Fitting a nanobody to a greasy patch with acidic edges

The chemical problem at this site is how to cover exposed aromatic and aliphatic side chains while also accommodating the glutamates beside them. Nonpolar groups gain from being buried, whereas a carboxylate pays for lost water unless it finds a polar partner. The target is an Immunity protein 35 domain-containing protein from Bacteroidota, possibly just one domain of it, and the binder is a 112-residue nanobody. All structures and binding effects here are computed, not measured, and may be mistaken.

Target sequence: MITVEQARDIALAELARALPKYDFVLLDDETVTMPYGWIFWYNTRKYLETGDIMASTPGNAPFVVERSDGRIHYLPTGVPFPEALRKVERIIEAR

Starting nanobody: EVQLVESGGGLVQAGGSLRLSCVASGITLSNTGLAWYRQPPGNERDWVATIIGKRTFYADSVKGRFTVSRDNAKNTLYLQMNSLEPEDTATYYCWDYLERIWGQGTLVTVSS

In silico complex, binder last:
Amino acid sequence: MITVEQARDIALAELARALPKYDFVLLDDETVTMPYGWIFWYNTRKYLETGDIMASTPGNAPFVVERSDGRIHYLPTGVPFPEALRKVERIIEAR
Amino acid sequence: EVQLVESGGGLVQAGGSLRLSCVASGITLSNTGLAWYRQPPGNERDWVATIIGKRTFYADSVKGRFTVSRDNAKNTLYLQMNSLEPEDTATYYCWDYLERIWGQGTLVTVSS
């Protein structure tokens, strides 16, 4: 089991590792707690600091960091939100 | 004890508006994922709208007509329904993603 602080560190490392093209930051005020972990949202630093929609990137897939071991699951963005969550939940439940 | 209680349903003419409320107790709505679903007579529950964090999502059938919102001071979720159509007739339920509970439902009937 990991803490939310550990999950946040994992999420920051993921942004640096997998999404280095943009200056992405976590939107900490938007982090959502679920029974199985946390959903992290992100956008560019410029968007966070200024609110300028032209600095925002579209289609940013949020991701879950699992409470059990910190494994990362991206939510698909091309489907309704409940379906995206269900797909991730099915993967977590199978583990 | 965690509870969700819906209210605000009723009979309304097509083109009209209603605002539904879902009052939560035993939980704080801040950063909780919440949704509205509806069950038309003789059909399965269909997703309507979700508010999670600061983000809202809508089914295509209600986009532009329905607005989900919340008032954290009152621990209440709202669904503002405008330009109602007979096809919106259903029992409306709120759903909590964290606690995985349903409310009891509130009936909306839209007459032509």
């Amino acid at each position: 089991m990991i803490t939310v602080e550990q999950a946040r560190d994992i999420a920051l490392a993921e942004l640096a590792r997998a999404l280095p093209k943009y200056d992405f930051v976590l939107l900490d005020d938007e982090t959502v707690t679920m029974p199985y972990g946390w959903i992290f949202w992100y956008n560019t630093r410029k968007y966070l600091e200024t609110g300028d929609i032209m600095a925002s990137t579209p289609g940013n897939a949020p991701f879950v960091v699992e409470r059990s071991d910190g494994r990362i699951h991206y939510l698909p963005t091309g489907v309704p939100f409940p379906e995206a969550l269900r797909k991730v939940e099915r993967i977590i439940e199978a583990r | 004890e965690v509870q969700l209680v819906e209210s605000g349903g009723g009979l309304v003419q097509a083109g009209g508006s209603l605002r539904l409320s879902c009052v939560a107790s035993g939980i704080t709505l801040s950063n909780t994922g919440l949704a509205w679903y509806r069950q038309p007579p003789g059909n399965e529950r269909d997703w309507v709208a979700t508010i999670i964090g600061k983000r809202t999502f809508y089914a295509d059938s209600v986009k532009g007509r329905f607005t989900v919102s919340r008032d954290n001071a009152k621990n209440t979720l709202y669904l503002q329904m405008n330009s109602l159509e007979p096809e919106d007739t259903a029992t409306y339920y709120c759903w909590d993603y964290l606690e995985r509970i349903w409310g009891q439902g509130t009936l909306v009937t839209v007459s032509s």

Numbering runs sequentially along each chain, without an antibody scheme. Initially, the nanobody's framework Trp47 rests on target Pro80 and Pro82, CDR2 spans target Glu30, Val32, Trp41 and Phe81, and CDR3 reaches target Thr33 through Pro35, Leu85 and Glu89. Every swap is in the nanobody, and each mutant is built on and compared with the incumbent, the best design so far.

Thr50Tyr/Leu98Gln comes first. Thr50 in CDR2 touches target Phe81, and Leu98 in CDR3 lies across target Thr33, Met34 and Pro35. The pair is predicted to be strongly deleterious, and no reliable bound arrangement emerges. Tyrosine may crowd Phe81, or glutamine may be too polar for its neighbours, but the two effects cannot be separated.

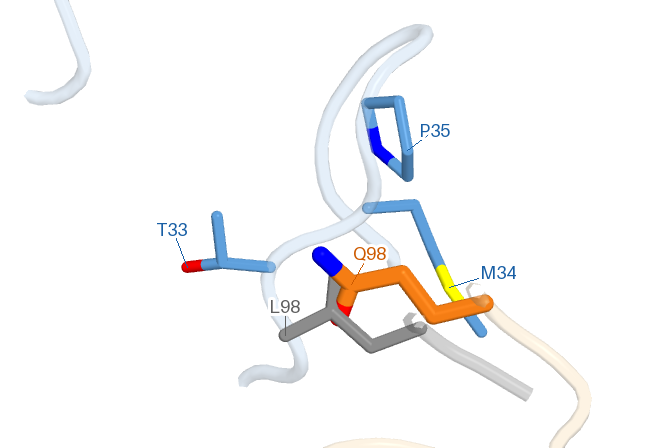
Leu98Gln beside target Thr33, Met34 and Pro35, with the old side chain gray, the new one orange and target residues blue. In every panel, a dashed line is a polar contact in that particular model; a bond that most other predictions lack is treated as absent in the text.

Arg55Phe replaces a CDR2 arginine that forms a salt bridge with target Glu30 and leans on Trp41. Predicted affinity decreases, and the placement of the nanobody becomes uncertain. Phenylalanine could suit the indole, but in this background it may leave Glu30 short of a polar partner.

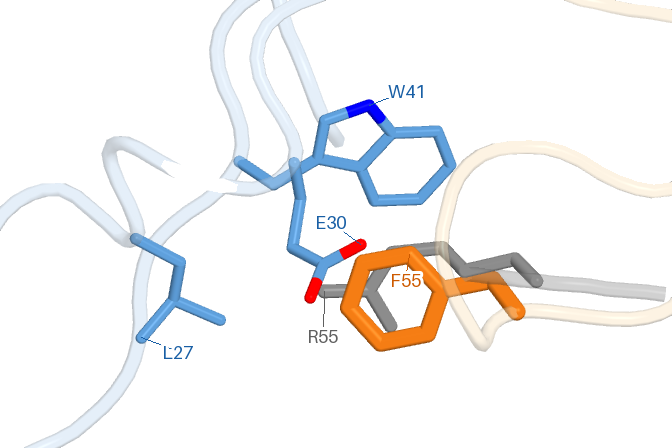
Arg55Phe with target Leu27, Glu30 and Trp41.

Thr32Asp alters a CDR1 residue with no consistent target contact. This is predicted to be neutral. The aspartate finds no partner either, and although nanobody Tyr97 loses its contact with target Met34, the charge seems tolerated here. The starting design remains the incumbent.

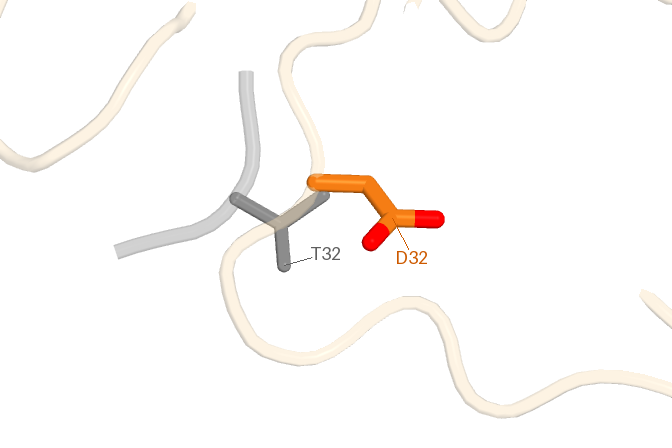
Thr32Asp, with no target residue close enough to draw.

In Asn31Val/Lys54His, the CDR1 asparagine only grazes target Thr31, Val32 and Thr33, while the CDR2 lysine lies against Glu30. The combination is predicted to be harmful, and its binding mode is unresolved. Losing a positive charge near Glu30 could matter, as could putting a branched residue in CDR1.

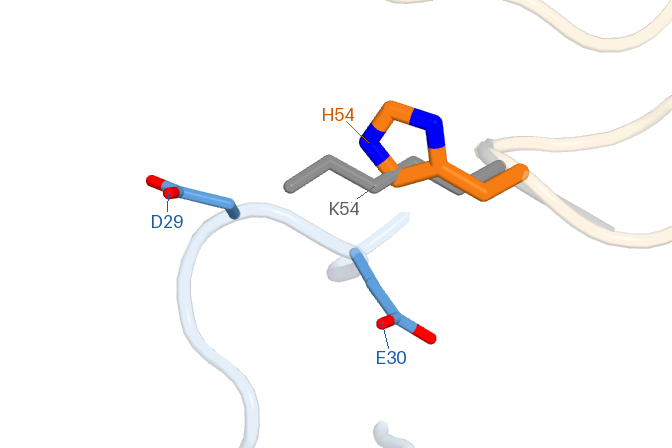
Lys54His near target Asp29 and Glu30.

Leu98Met/Arg100Leu changes two CDR3 residues, the leucine over target Thr33 through Pro35 and an arginine paired with target Glu89. Predicted affinity is about unchanged, so the incumbent stays. Met98 covers the same three residues, while Leu100 makes no lasting contact. Unless the effects cancel, methionine is a fair substitute and the salt bridge contributes little.

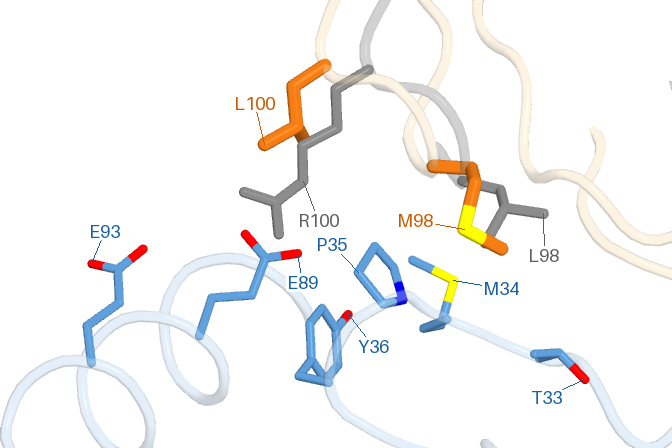
Leu98Met/Arg100Leu with target Thr33, Met34, Pro35, Tyr36, Glu89 and Glu93.

Ile52Ala trims a CDR2 side chain that touches target Val32 and Phe81. Predicted affinity increases greatly, and this mutant becomes the incumbent. Ala52 keeps only the Phe81 contact, and nanobody Arg100 leaves target Glu89 to lie against Pro35. Since a contact is lost, the gain may come from relieving crowding and letting the surrounding residues settle more comfortably.

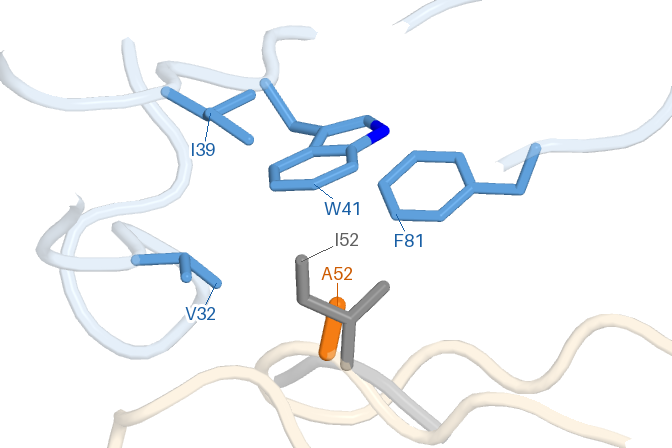
Ile52Ala with target Val32, Ile39, Trp41 and Phe81.

Thr50Ile, on the new Ala52 background, exchanges the threonine against target Phe81 for another beta-branched residue. The swap is predicted to be harmless but brings no clear gain, and is not kept. Ile50 reaches both Phe81 and Pro82, nanobody Lys54 picks up target Asp29, and Ala52 loses Phe81. The threonine hydroxyl appears dispensable when the shape is similar.

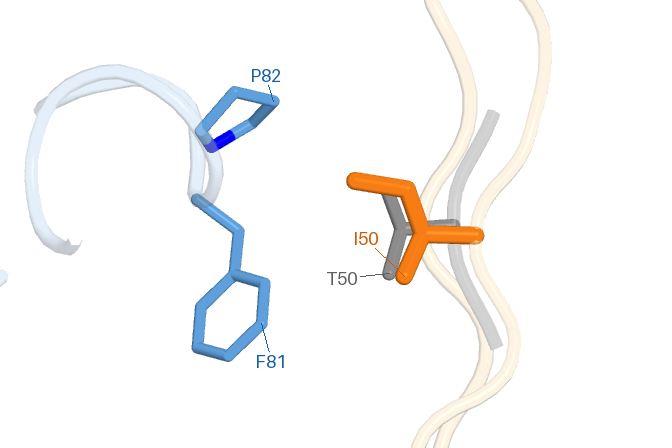
Thr50Ile against target Phe81 and Pro82.

Thr32Asp/Arg55Ile combines a swap at nanobody Thr32, which now brushes target Val32 and Thr33, with replacement of the arginine bridging to Glu30 and touching Trp41. Predicted affinity decreases sharply. Asp32 barely reaches Val32, and Ile55 touches Glu30 and Trp41 without pairing the charge. Nanobody Lys54 gains a backbone hydrogen bond to Glu30, and Ala52 shifts from Phe81 to Trp41. The lost salt bridge is a suspect, though Thr32Asp was neutral only in the earlier background and may share the blame.

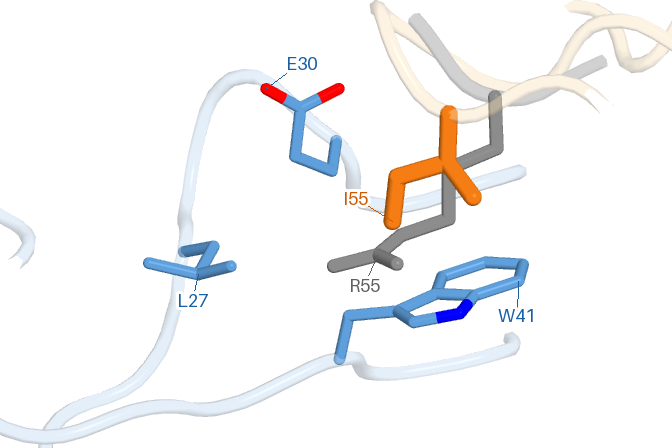
Arg55Ile with target Leu27, Glu30 and Trp41.

Gly33His/Gly53Arg puts side chains on two glycines, one in CDR1 skimming target Val32 and one in CDR2 skimming Glu30 and Val32. The result is predicted to be highly deleterious, with no dependable model of the complex. There may be too little room for such large groups, or a loop may need glycine's backbone freedom.

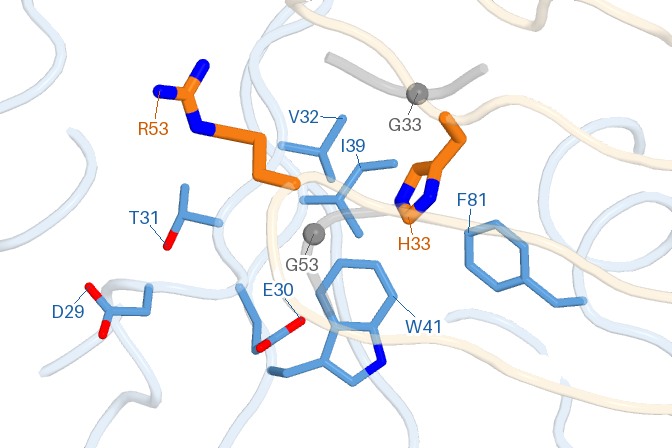
Gly33His/Gly53Arg with target Asp29, Glu30, Thr31, Val32, Ile39, Trp41 and Phe81.

Thr50Pro returns to the residue against target Phe81. It is predicted to be very harmful, and the nanobody has no well-defined position. As isoleucine is tolerated, the likely trouble is the backbone: proline lacks an amide hydrogen and would disturb the strand leading into CDR2.

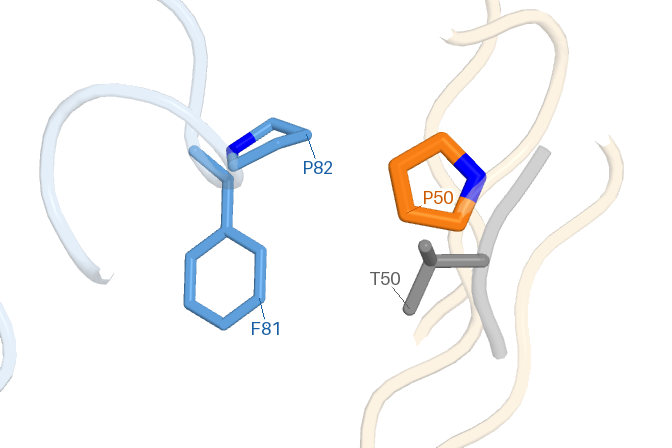
Thr50Pro beside target Phe81 and Pro82.

Tyr97Leu removes the CDR3 ring that contacts target Met34 and Leu85 in the starting design. Predicted affinity decreases steeply, and the docking is unreliable. Leucine is still hydrophobic, so the position probably needs something more specific, such as tyrosine's reach, flat face or hydroxyl.

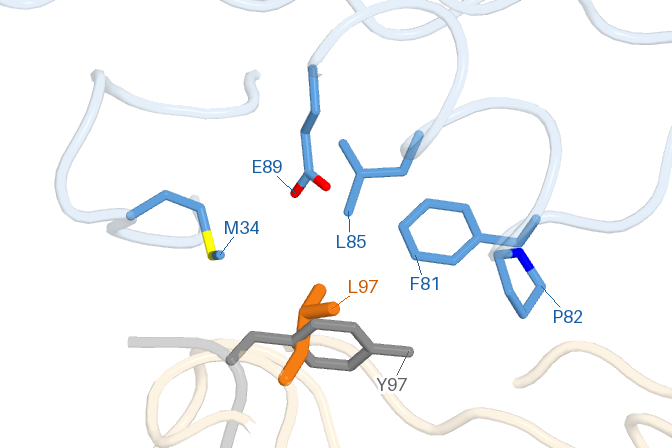
Tyr97Leu with target Met34, Phe81, Pro82, Leu85 and Glu89.

Arg55His/Tyr97Phe changes both the partner of target Glu30 and Trp41 and the ring near Met34 and Leu85. Together they are predicted to be severely deleterious, leaving no trustworthy contacts to inspect. Histidine is shorter than arginine and mostly uncharged, which could suffice to explain it, so this does not show that the tyrosine hydroxyl is required.

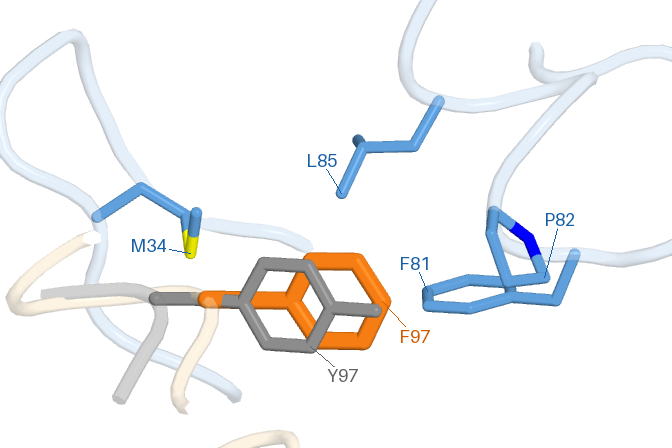
Tyr97Phe with target Met34, Phe81, Pro82 and Leu85.

Ala52Val/Arg55Trp enlarges the alanine touching target Phe81 and replaces the arginine at Glu30 and Trp41. A large decrease in affinity is predicted, and the bound geometry is uncertain. Valine may restore the crowding suspected with isoleucine, while tryptophan adds bulk and gives up the salt bridge.

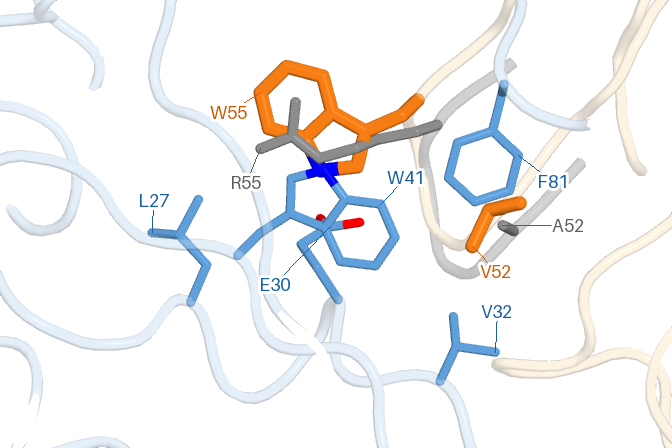
Ala52Val/Arg55Trp with target Leu27, Glu30, Val32, Trp41 and Phe81.

Lys54Ser/Arg55Phe replaces both basic residues at target Glu30, the lysine resting against it and the arginine that pairs with it and touches Trp41. This is predicted to be beneficial, and both swaps join Ala52 in the incumbent. Ser54 makes two hydrogen bonds to Glu30, one involving backbone, and Phe55 lies against Glu30 and Trp41. Target Phe81 gains a contact with nanobody Trp47 and loses the one with Ala52. Plausibly serine satisfies the glutamate, freeing position 55 to be aromatic. That would fit the earlier predicted harm from Arg55Phe alone, although that mutant also still had Ile52.

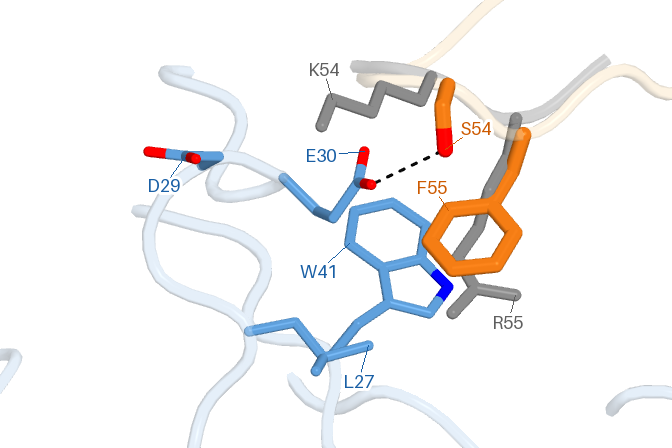
Lys54Ser/Arg55Phe with target Leu27, Asp29, Glu30 and Trp41.

Ser54Pro changes the serine now hydrogen-bonded to target Glu30. Predicted affinity decreases substantially. Pro54 touches target Leu27, Glu30 and Trp41, but the hydrogen bonds vanish. Nanobody Phe55 loses Glu30, and Phe81 trades Trp47 for Ala52. Proline has neither a hydroxyl nor an amide hydrogen, and the added nonpolar contact apparently cannot compensate, though a stiffer loop may also contribute.

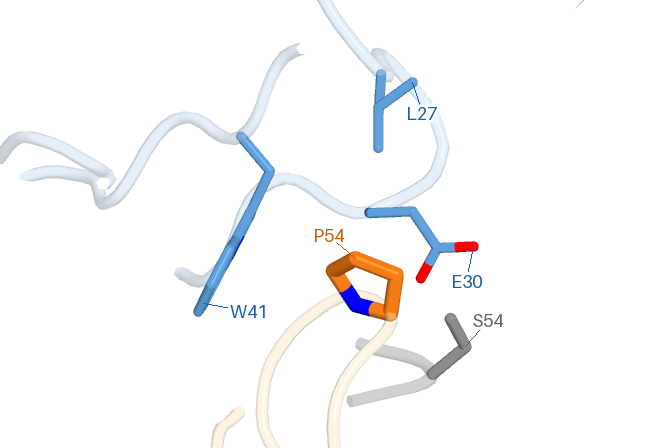
Ser54Pro with target Leu27, Glu30 and Trp41.

Leu98Tyr puts a ring in place of the leucine covering target Thr33, Met34 and Pro35. It is predicted to be markedly harmful. Tyr98 touches the same residues, while nanobody Arg100 loses Pro35. Those contacts hardly explain so large an effect, but a rigid ring may fit less well than leucine or methionine.

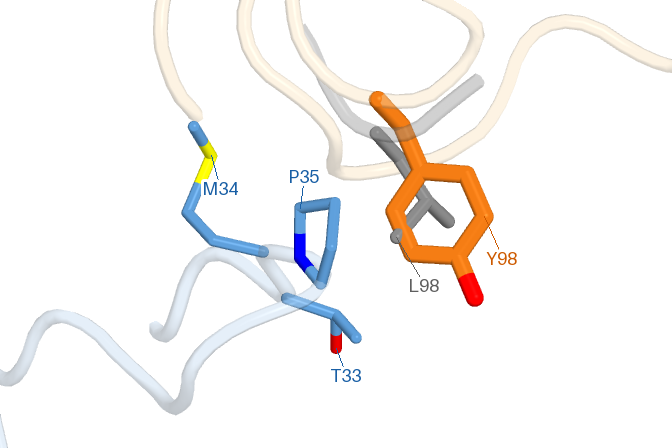
Leu98Tyr over target Thr33, Met34 and Pro35.

Gly33Ala/Glu99His alters the CDR1 glycine that skims target Val32 and a CDR3 glutamate with no regular target contact. The pair is predicted to be helpful and is carried forward. Ala33 still only brushes Val32 and His99 has no steady partner, so direct contacts do not explain the gain. Alanine might steady the loop, or removing a negative charge might suit this acidic target, but neither swap is tested alone.

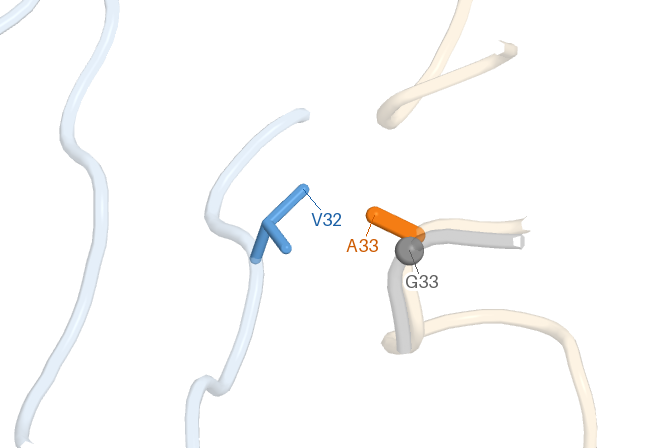
Gly33Ala near target Val32.

That mutant is the best design overall. It carries Gly33Ala/Ile52Ala/Lys54Ser/Arg55Phe/Glu99His, has a confidently modelled interface, and is predicted to bind far better than the start.

Final nanobody: EVQLVESGGGLVQAGGSLRLSCVASGITLSNTALAWYRQPPGNERDWVATIAGSFTFYADSVKGRFTVSRDNAKNTLYLQMNSLEPEDTATYYCWDYLHRIWGQGTLVTVSS

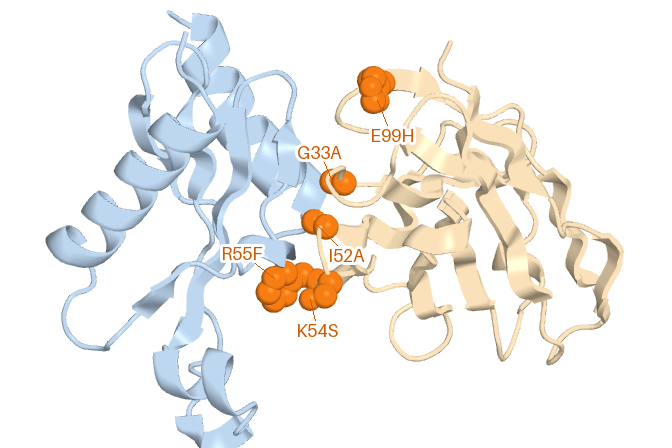
The final complex, with the target pale blue, the nanobody pale orange and side chains that differ from the start as orange spheres.

The predictions favor a binder that covers this target's nonpolar surface with closely fitted side chains. Nanobody Trp47, Thr50 and Phe57 surround target Phe81, with Trp47 also covering Pro80 and Pro82, and Phe55 and Phe57 meeting Trp41. The two unchanged aromatics, Trp47 and Phe57, are never varied, so their importance is inferred from contacts. In CDR3, the preference is for tyrosine at 97 against target Met34 and Leu85, and leucine or perhaps methionine at 98 over Thr33 through Pro35. Nanobody Asn31 adds a backbone-to-backbone hydrogen bond with target Thr33.

Target Glu30 appears to need a polar partner, with serine at 54 beside phenylalanine at 55 the best arrangement tried, while a salt bridge to Glu89 looks optional. The predictions also favor alanine at 52, a beta-branched residue at 50, and Ala33 together with His99. They argue against proline at 50 or 54, leucine at 97, tyrosine at 98, large side chains at 33 and 53 together, and removing Arg55 without giving Glu30 another good partner.